Designing a minibinder against acetyl-CoA carboxylase

A phenylalanine lies on a strand of our target, acetyl-CoA carboxylase from Paucilactobacillus, offering its aromatic ring to a 72-residue minibinder. Every structure and binding effect described here is computed, and none is measured.

Target sequence, possibly a single domain of the enzyme: MIETVKQASELIIERLDKAFKPKLHHRYQLMVVDNVYDQTYNFFLDIWHQHNRRRSIPLHSVVTYELQFLEQVINQITANTNLTIVYINFHQQRWPLSQRIIYGRTLDVNKQRKS

Starting binder: EEEEKIREGIAELRMFLYGEAFDLVAANSPNPEELSDEAIERVMELMKQIDLALKRNGLRLLRRWRRWRRRQ

Structure prediction before any mutation:
Amino acid sequence: MIETVKQASELIIERLDKAFKPKLHHRYQLMVVDNVYDQTYNFFLDIWHQHNRRRSIPLHSVVTYELQFLEQVINQITANTNLTIVYINFHQQRWPLSQRIIYGRTLDVNKQRKS
Amino acid sequence: EEEEKIREGIAELRMFLYGEAFDLVAANSPNPEELSDEAIERVMELMKQIDLALKRNGLRLLRRWRRWRRRQ
């Protein structure tokens, strides 16, 4: 079965809405992980409370391992949420449609500098 | 049918274990809000080991996890 952009984005948004309950002293972000070993893009909701440890709640695994497909899924999600999105293990890949570099934390040899 | 349901369950378990790996590494990080490059490398290694374990023992691990989850 081949998942469409609409199916993936709607499922992620639906699960995000169920899990995201804005609370005082909570911080939230959407985390997207490039699992090169499984060849999937994995979506999590990260939650922090001031004294509680970080929680990464699984939302969905995108098995279509194509960066253009992922970019289209992300575009649909950002049209429906203002959450910060962090990218893990993308290694300065470039979004095929927007041509912007994917900045993230892990294995990112290109530190973002103020210019 | 039943094979498809098993594959879906293993995929669900895999995502759960990925989340647990991030939680574990973050709990042992001096800054859980911004994981270091080393911490992220540890998570990616854990994800690789999870993938290998599920390839070897996915059905057994799925059954154990479902029993454990019902107890929660």

That phenylalanine is target F44. The binder's first helix lies across it, a loop passes target W48 and R54, and the second helix approaches target V33 and Y37. Each design is compared with the parent sequence, the best one so far.

What happens with R to H at position 14 of the binder? Result: predicted affinity decreases sharply. The first-helix arginine forms a salt bridge with target D38, while the histidine design has no reliable docking arrangement. Shorter and mostly uncharged, histidine probably cannot maintain that pairing.

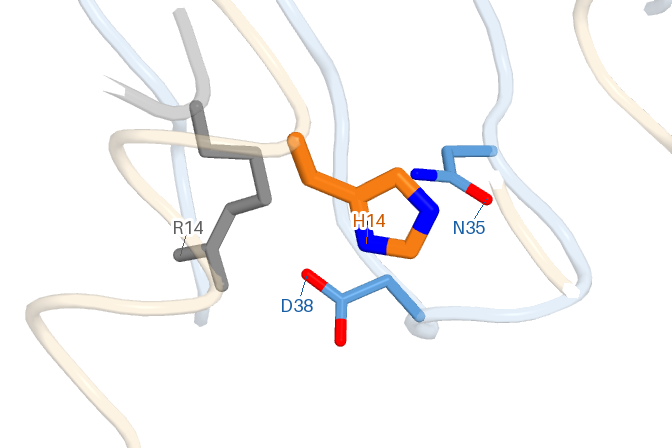
R to H at position 14 near target N35 and D38, with the old side chain gray, the new one orange and target residues blue. In every panel, a dashed line is a polar contact in that particular model; some don't hold up in repeat predictions, and the text doesn't count them.

How does the loop take L to E at position 35? Result: the substitution is expected to hurt greatly. Leucine rests against target R54, and its backbone hydrogen-bonds to target R105. With glutamate, the binder finds no dependable placement. Despite the nearby positive charges, this spot may need a nonpolar side chain.

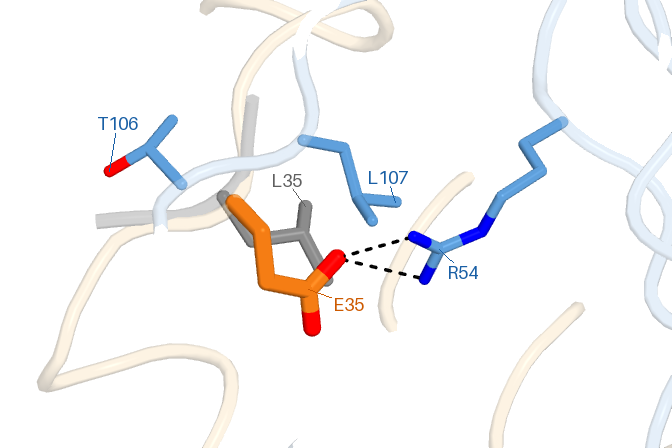
L to E at position 35, with target R54, T106 and L107.

What about M to H at position 15, I to N at position 40 and K to Y at position 48 together? Result: the combination is computed to be strongly unfavorable. In the parent sequence, M15 nestles among target N42, F44, P58, H60 and S61, I40 meets target I88 and R105, and K48 lies along target Y37. The new complex cannot be modelled with confidence. Making two hydrophobic contacts polar is a plausible cause, but no substitution can be singled out.

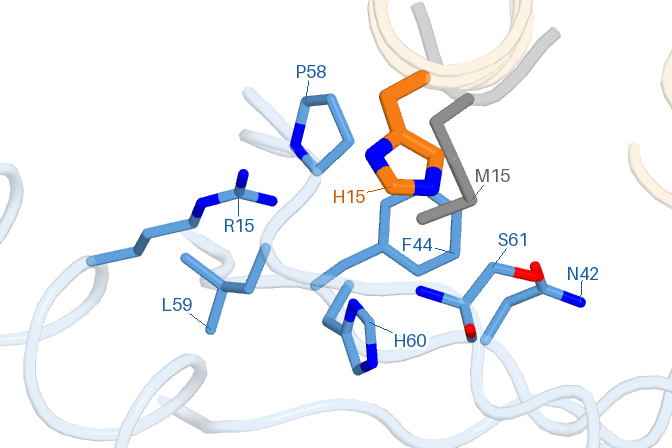
M to H at position 15, with target R15, N42, F44, P58, L59, H60 and S61.

Does R to K at position 56, in the second helix, matter? Result: predicted affinity increases. Neither side chain touches the target consistently, so the contacts do not explain the gain. K56 joins the parent sequence.

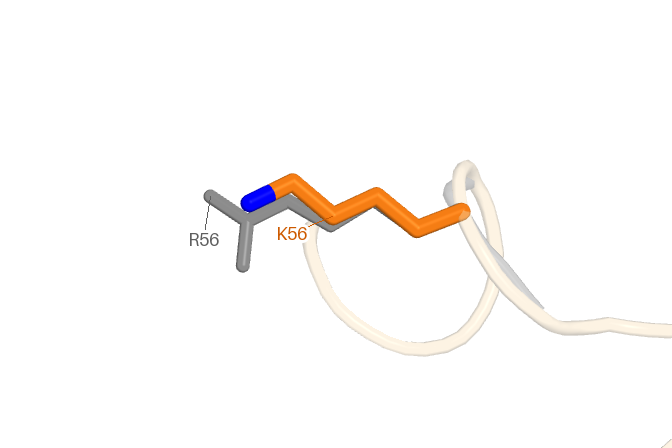
R to K at position 56, with no target residue close enough to draw.

What does G to A at position 19 do? Result: it is expected to enhance affinity. Glycine only grazes target F44 and S56, whereas alanine fits against both and against P58. Its methyl group probably fills a small gap and steadies the first helix, outweighing the loss of binder D23's salt bridge to target R55 and binder D51's contact with target Y37. A19 is carried forward.

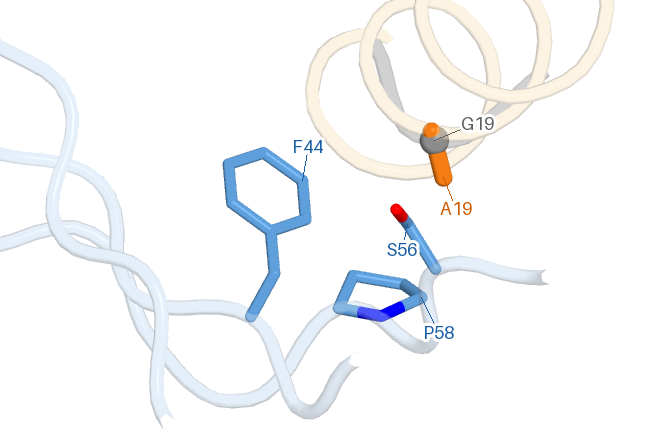
G to A at position 19, with target F44, S56 and P58.

And K to R at position 48? Result: predicted affinity is essentially unchanged. Both long, positive side chains lie against target Y37, apparently doing the same job. The parent sequence keeps lysine.

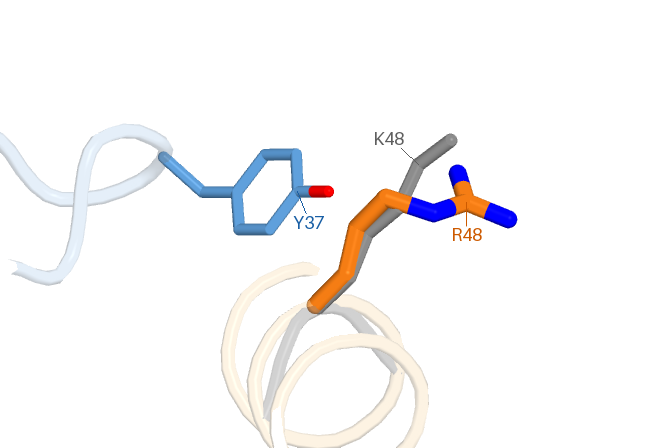
K to R at position 48, with target Y37.

How does A to S at position 19 compare? Result: it is expected to reduce affinity. Serine still meets target P58 but loses F44 and S56. Binder D23 regains its salt bridge, and the loop backbone gains hydrogen bonds to target W48 and R105, yet these do not compensate. Taken with glycine, this suggests a preference for a small nonpolar side chain, and alanine stays.

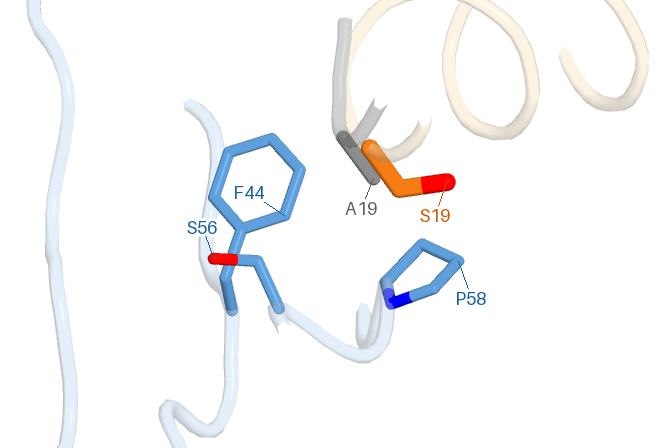
A to S at position 19, with target F44, S56 and P58.

What follows from E to Q at position 4? Result: the computed effect is neutral. Neither residue makes a lasting target contact from this early part of the first helix, and E4 remains.

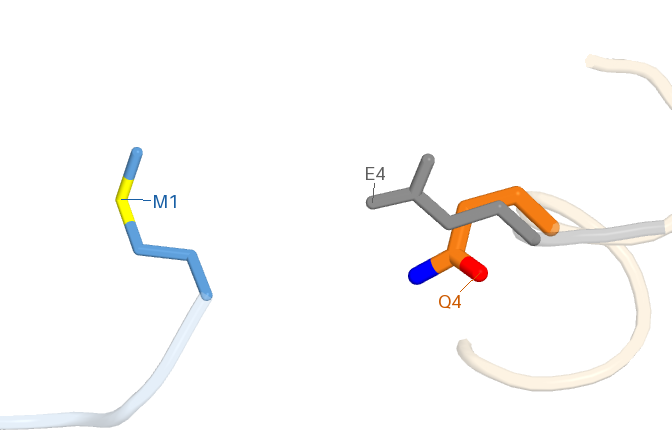
E to Q at position 4, with target M1.

What of L to E at position 52? Result: predicted affinity holds about level. Unlike position 35, this second-helix position has no persistent target contact with either residue, which may be why it accepts a charge. Leucine is retained.

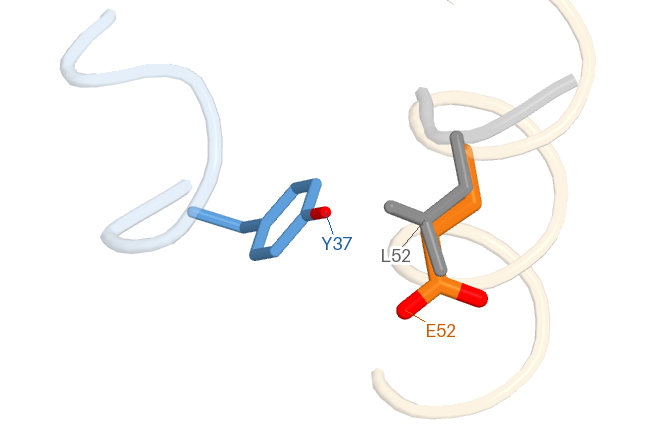
L to E at position 52, with target Y37.

Where does D to S at position 23 lead? Result: it is expected neither to help nor to hurt. Serine gives up aspartate's contact with target R55 but preserves the hydrogen bond to the backbone of target S56, so the lost contact seems dispensable. The parent sequence stands.

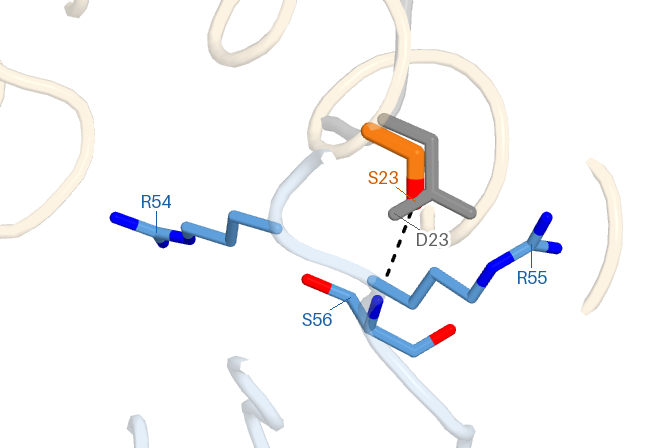
D to S at position 23, with target R54, R55 and S56.

What if we combine E to D at position 33, M to E at position 44 and D to T at position 51? Result: predicted affinity decreases steeply. D33 keeps the salt bridge to target R27 and hydrogen-bonds to target W48 instead of resting on it. E44 only brushes target Y37 and N89, where methionine sat snugly. T51 trades a hydrogen bond to target N35 and an unfriendly charge near D38 for contact with Y37 and a hydrogen bond to D38.

Elsewhere, binder Y18 also bonds to target D38 but leaves N42, and binder M47 leaves target N35. Poorer packing may outweigh the new polar contacts, though the three substitutions cannot be separated. None is kept.

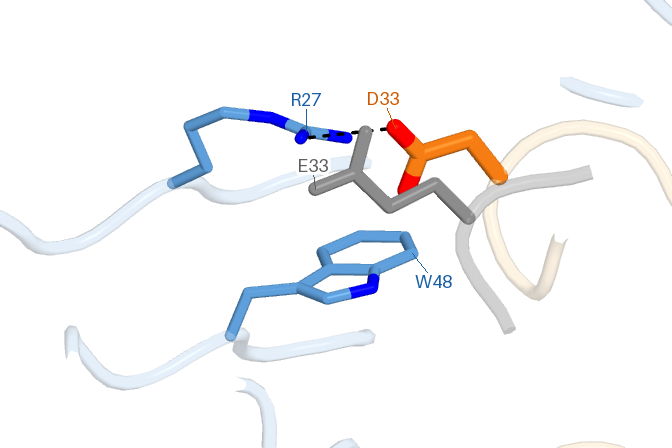
E to D at position 33, with target R27 and W48.

How do Y to I at position 18, M to I at position 47 and K to R at position 55 fare together? Result: the set is computed to be favorable. I18 stays against target F44 but lacks tyrosine's hydrogen bond to N35 and contact with N42. I47 only skims target V33, N35 and Y37, whereas methionine pressed against the first two. Binder R55 hydrogen-bonds to the backbone of target Y37, where lysine had no stable contact, and binder D51 settles against Y37 again.

A firmer hold around that tyrosine may offset the losses, but the credit belongs to the group. All three enter the parent sequence.

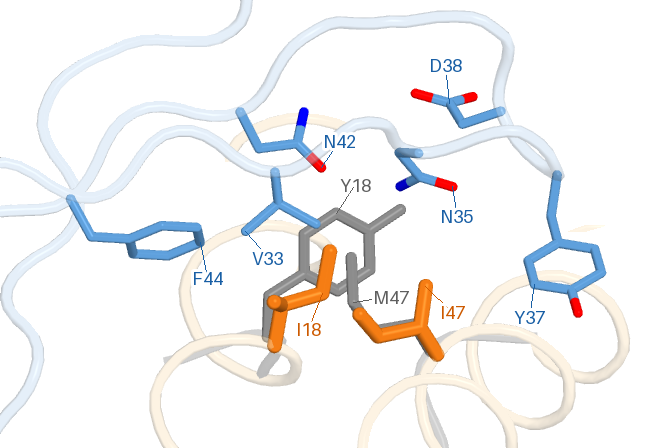
Y to I at position 18 and M to I at position 47, with target V33, N35, Y37, D38, N42 and F44.

What comes of D to E at position 23? Result: no clear change in affinity is predicted. The longer acid adds a salt bridge to target R55 while preserving contact with it and the bond to the S56 backbone, but binder L35 slips off target R54. Aspartate, serine and glutamate all share that backbone bond and fare alike. D23 stays.

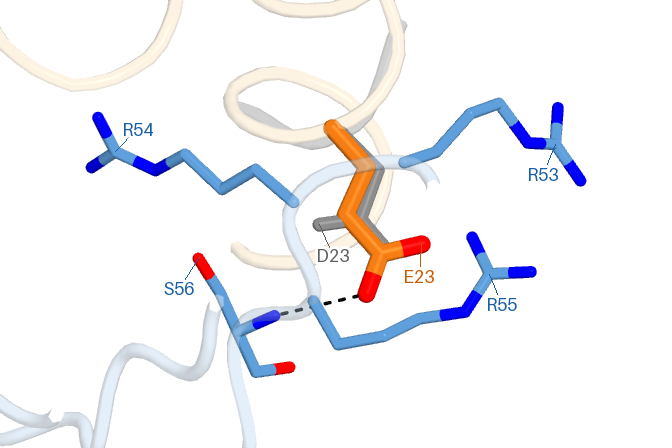
D to E at position 23, with target R53, R54, R55 and S56.

What does a charge reversal, E to K at position 33, bring? Result: predicted affinity is about the same. The salt bridge to target R27 disappears, but lysine still leans on target W48, and binder D37 gains a salt bridge to target R105. Either the new pair compensates or the old one contributes little. Glutamate is retained.

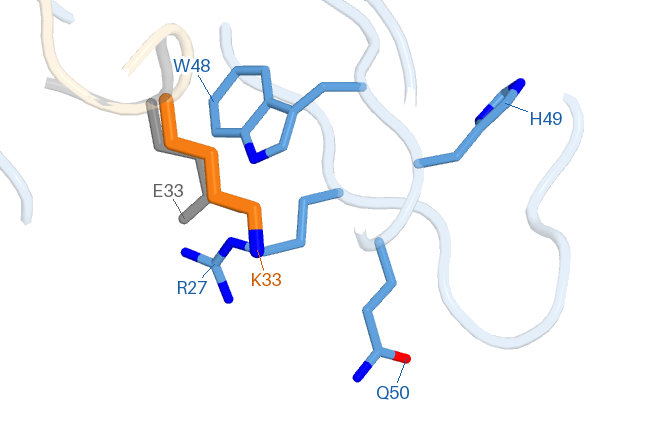
E to K at position 33, with target R27, W48, H49 and Q50.

How does the loop respond to P to A at position 32? Result: the substitution is computed to be neutral. The hydrogen bond to target R54 comes from the binder's backbone, which alanine supplies equally well. Proline remains.

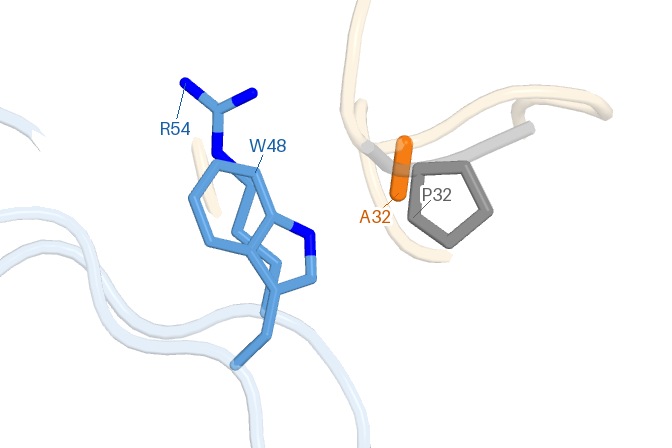
P to A at position 32, with target W48 and R54.

What about I to A at position 18, F to H at position 22 and E to K at position 34? Result: together they are expected to reduce affinity severely. In the parent sequence, I18 covers target F44, F22 meets target M31, V33 and I88, and E34 lightly touches target R105 and L107. The new design has no trustworthy bound arrangement. Lost hydrophobic surface and a positive charge near an arginine could each contribute, and the set is dropped.

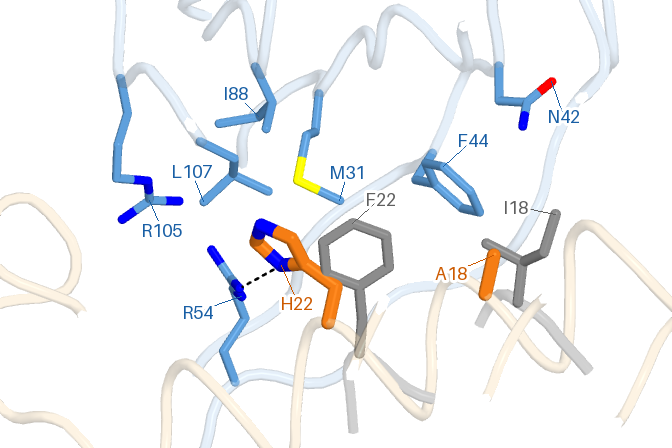
F to H at position 22 and I to A at position 18, with target M31, N42, F44, R54, I88, R105 and L107.

The best design overall therefore carries I18, A19, I47, R55 and K56. Its interface is modelled with confidence, and its predicted affinity is far higher than that of the starting binder.

Final binder: EEEEKIREGIAELRMFLIAEAFDLVAANSPNPEELSDEAIERVMELIKQIDLALRKNGLRLLRRWRRWRRRQ

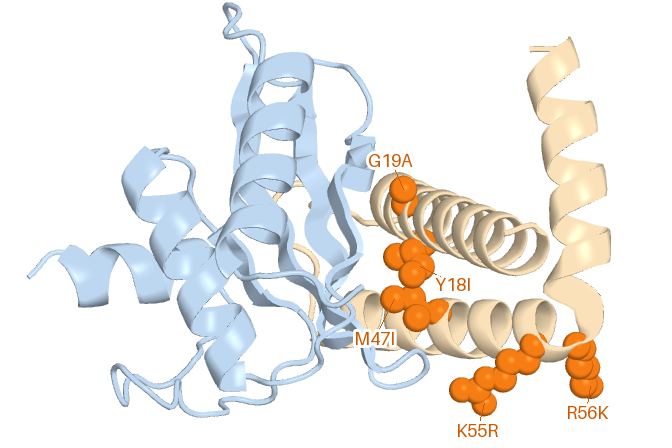
The final complex, with the target pale blue, the binder pale orange and side chains that differ from the start as orange spheres.

So what does this target want? The predictions favor a nonpolar first-helix face, with binder M15, I18 and a small A19 around target F44, and F22 against target M31, V33 and I88. They also favor arginine at position 14 for target D38 and leucine at position 35 beside target R54. On the second helix, the best model places I40 against target I88, M44 against N89, and K48, D51 and R55 around Y37. Support for positions 15, 18, 22, 40, 44, 51 and 55 comes only from grouped substitutions, while lysine at 56 is preferred without an evident contact.

Binder positions 4, 23, 32, 33, 48 and 52 tolerate the single substitutions tried. The predictions argue against histidine at 14, glutamate at 35, glycine or serine at 19, and giving up hydrophobic packing in exchange for extra polar contacts.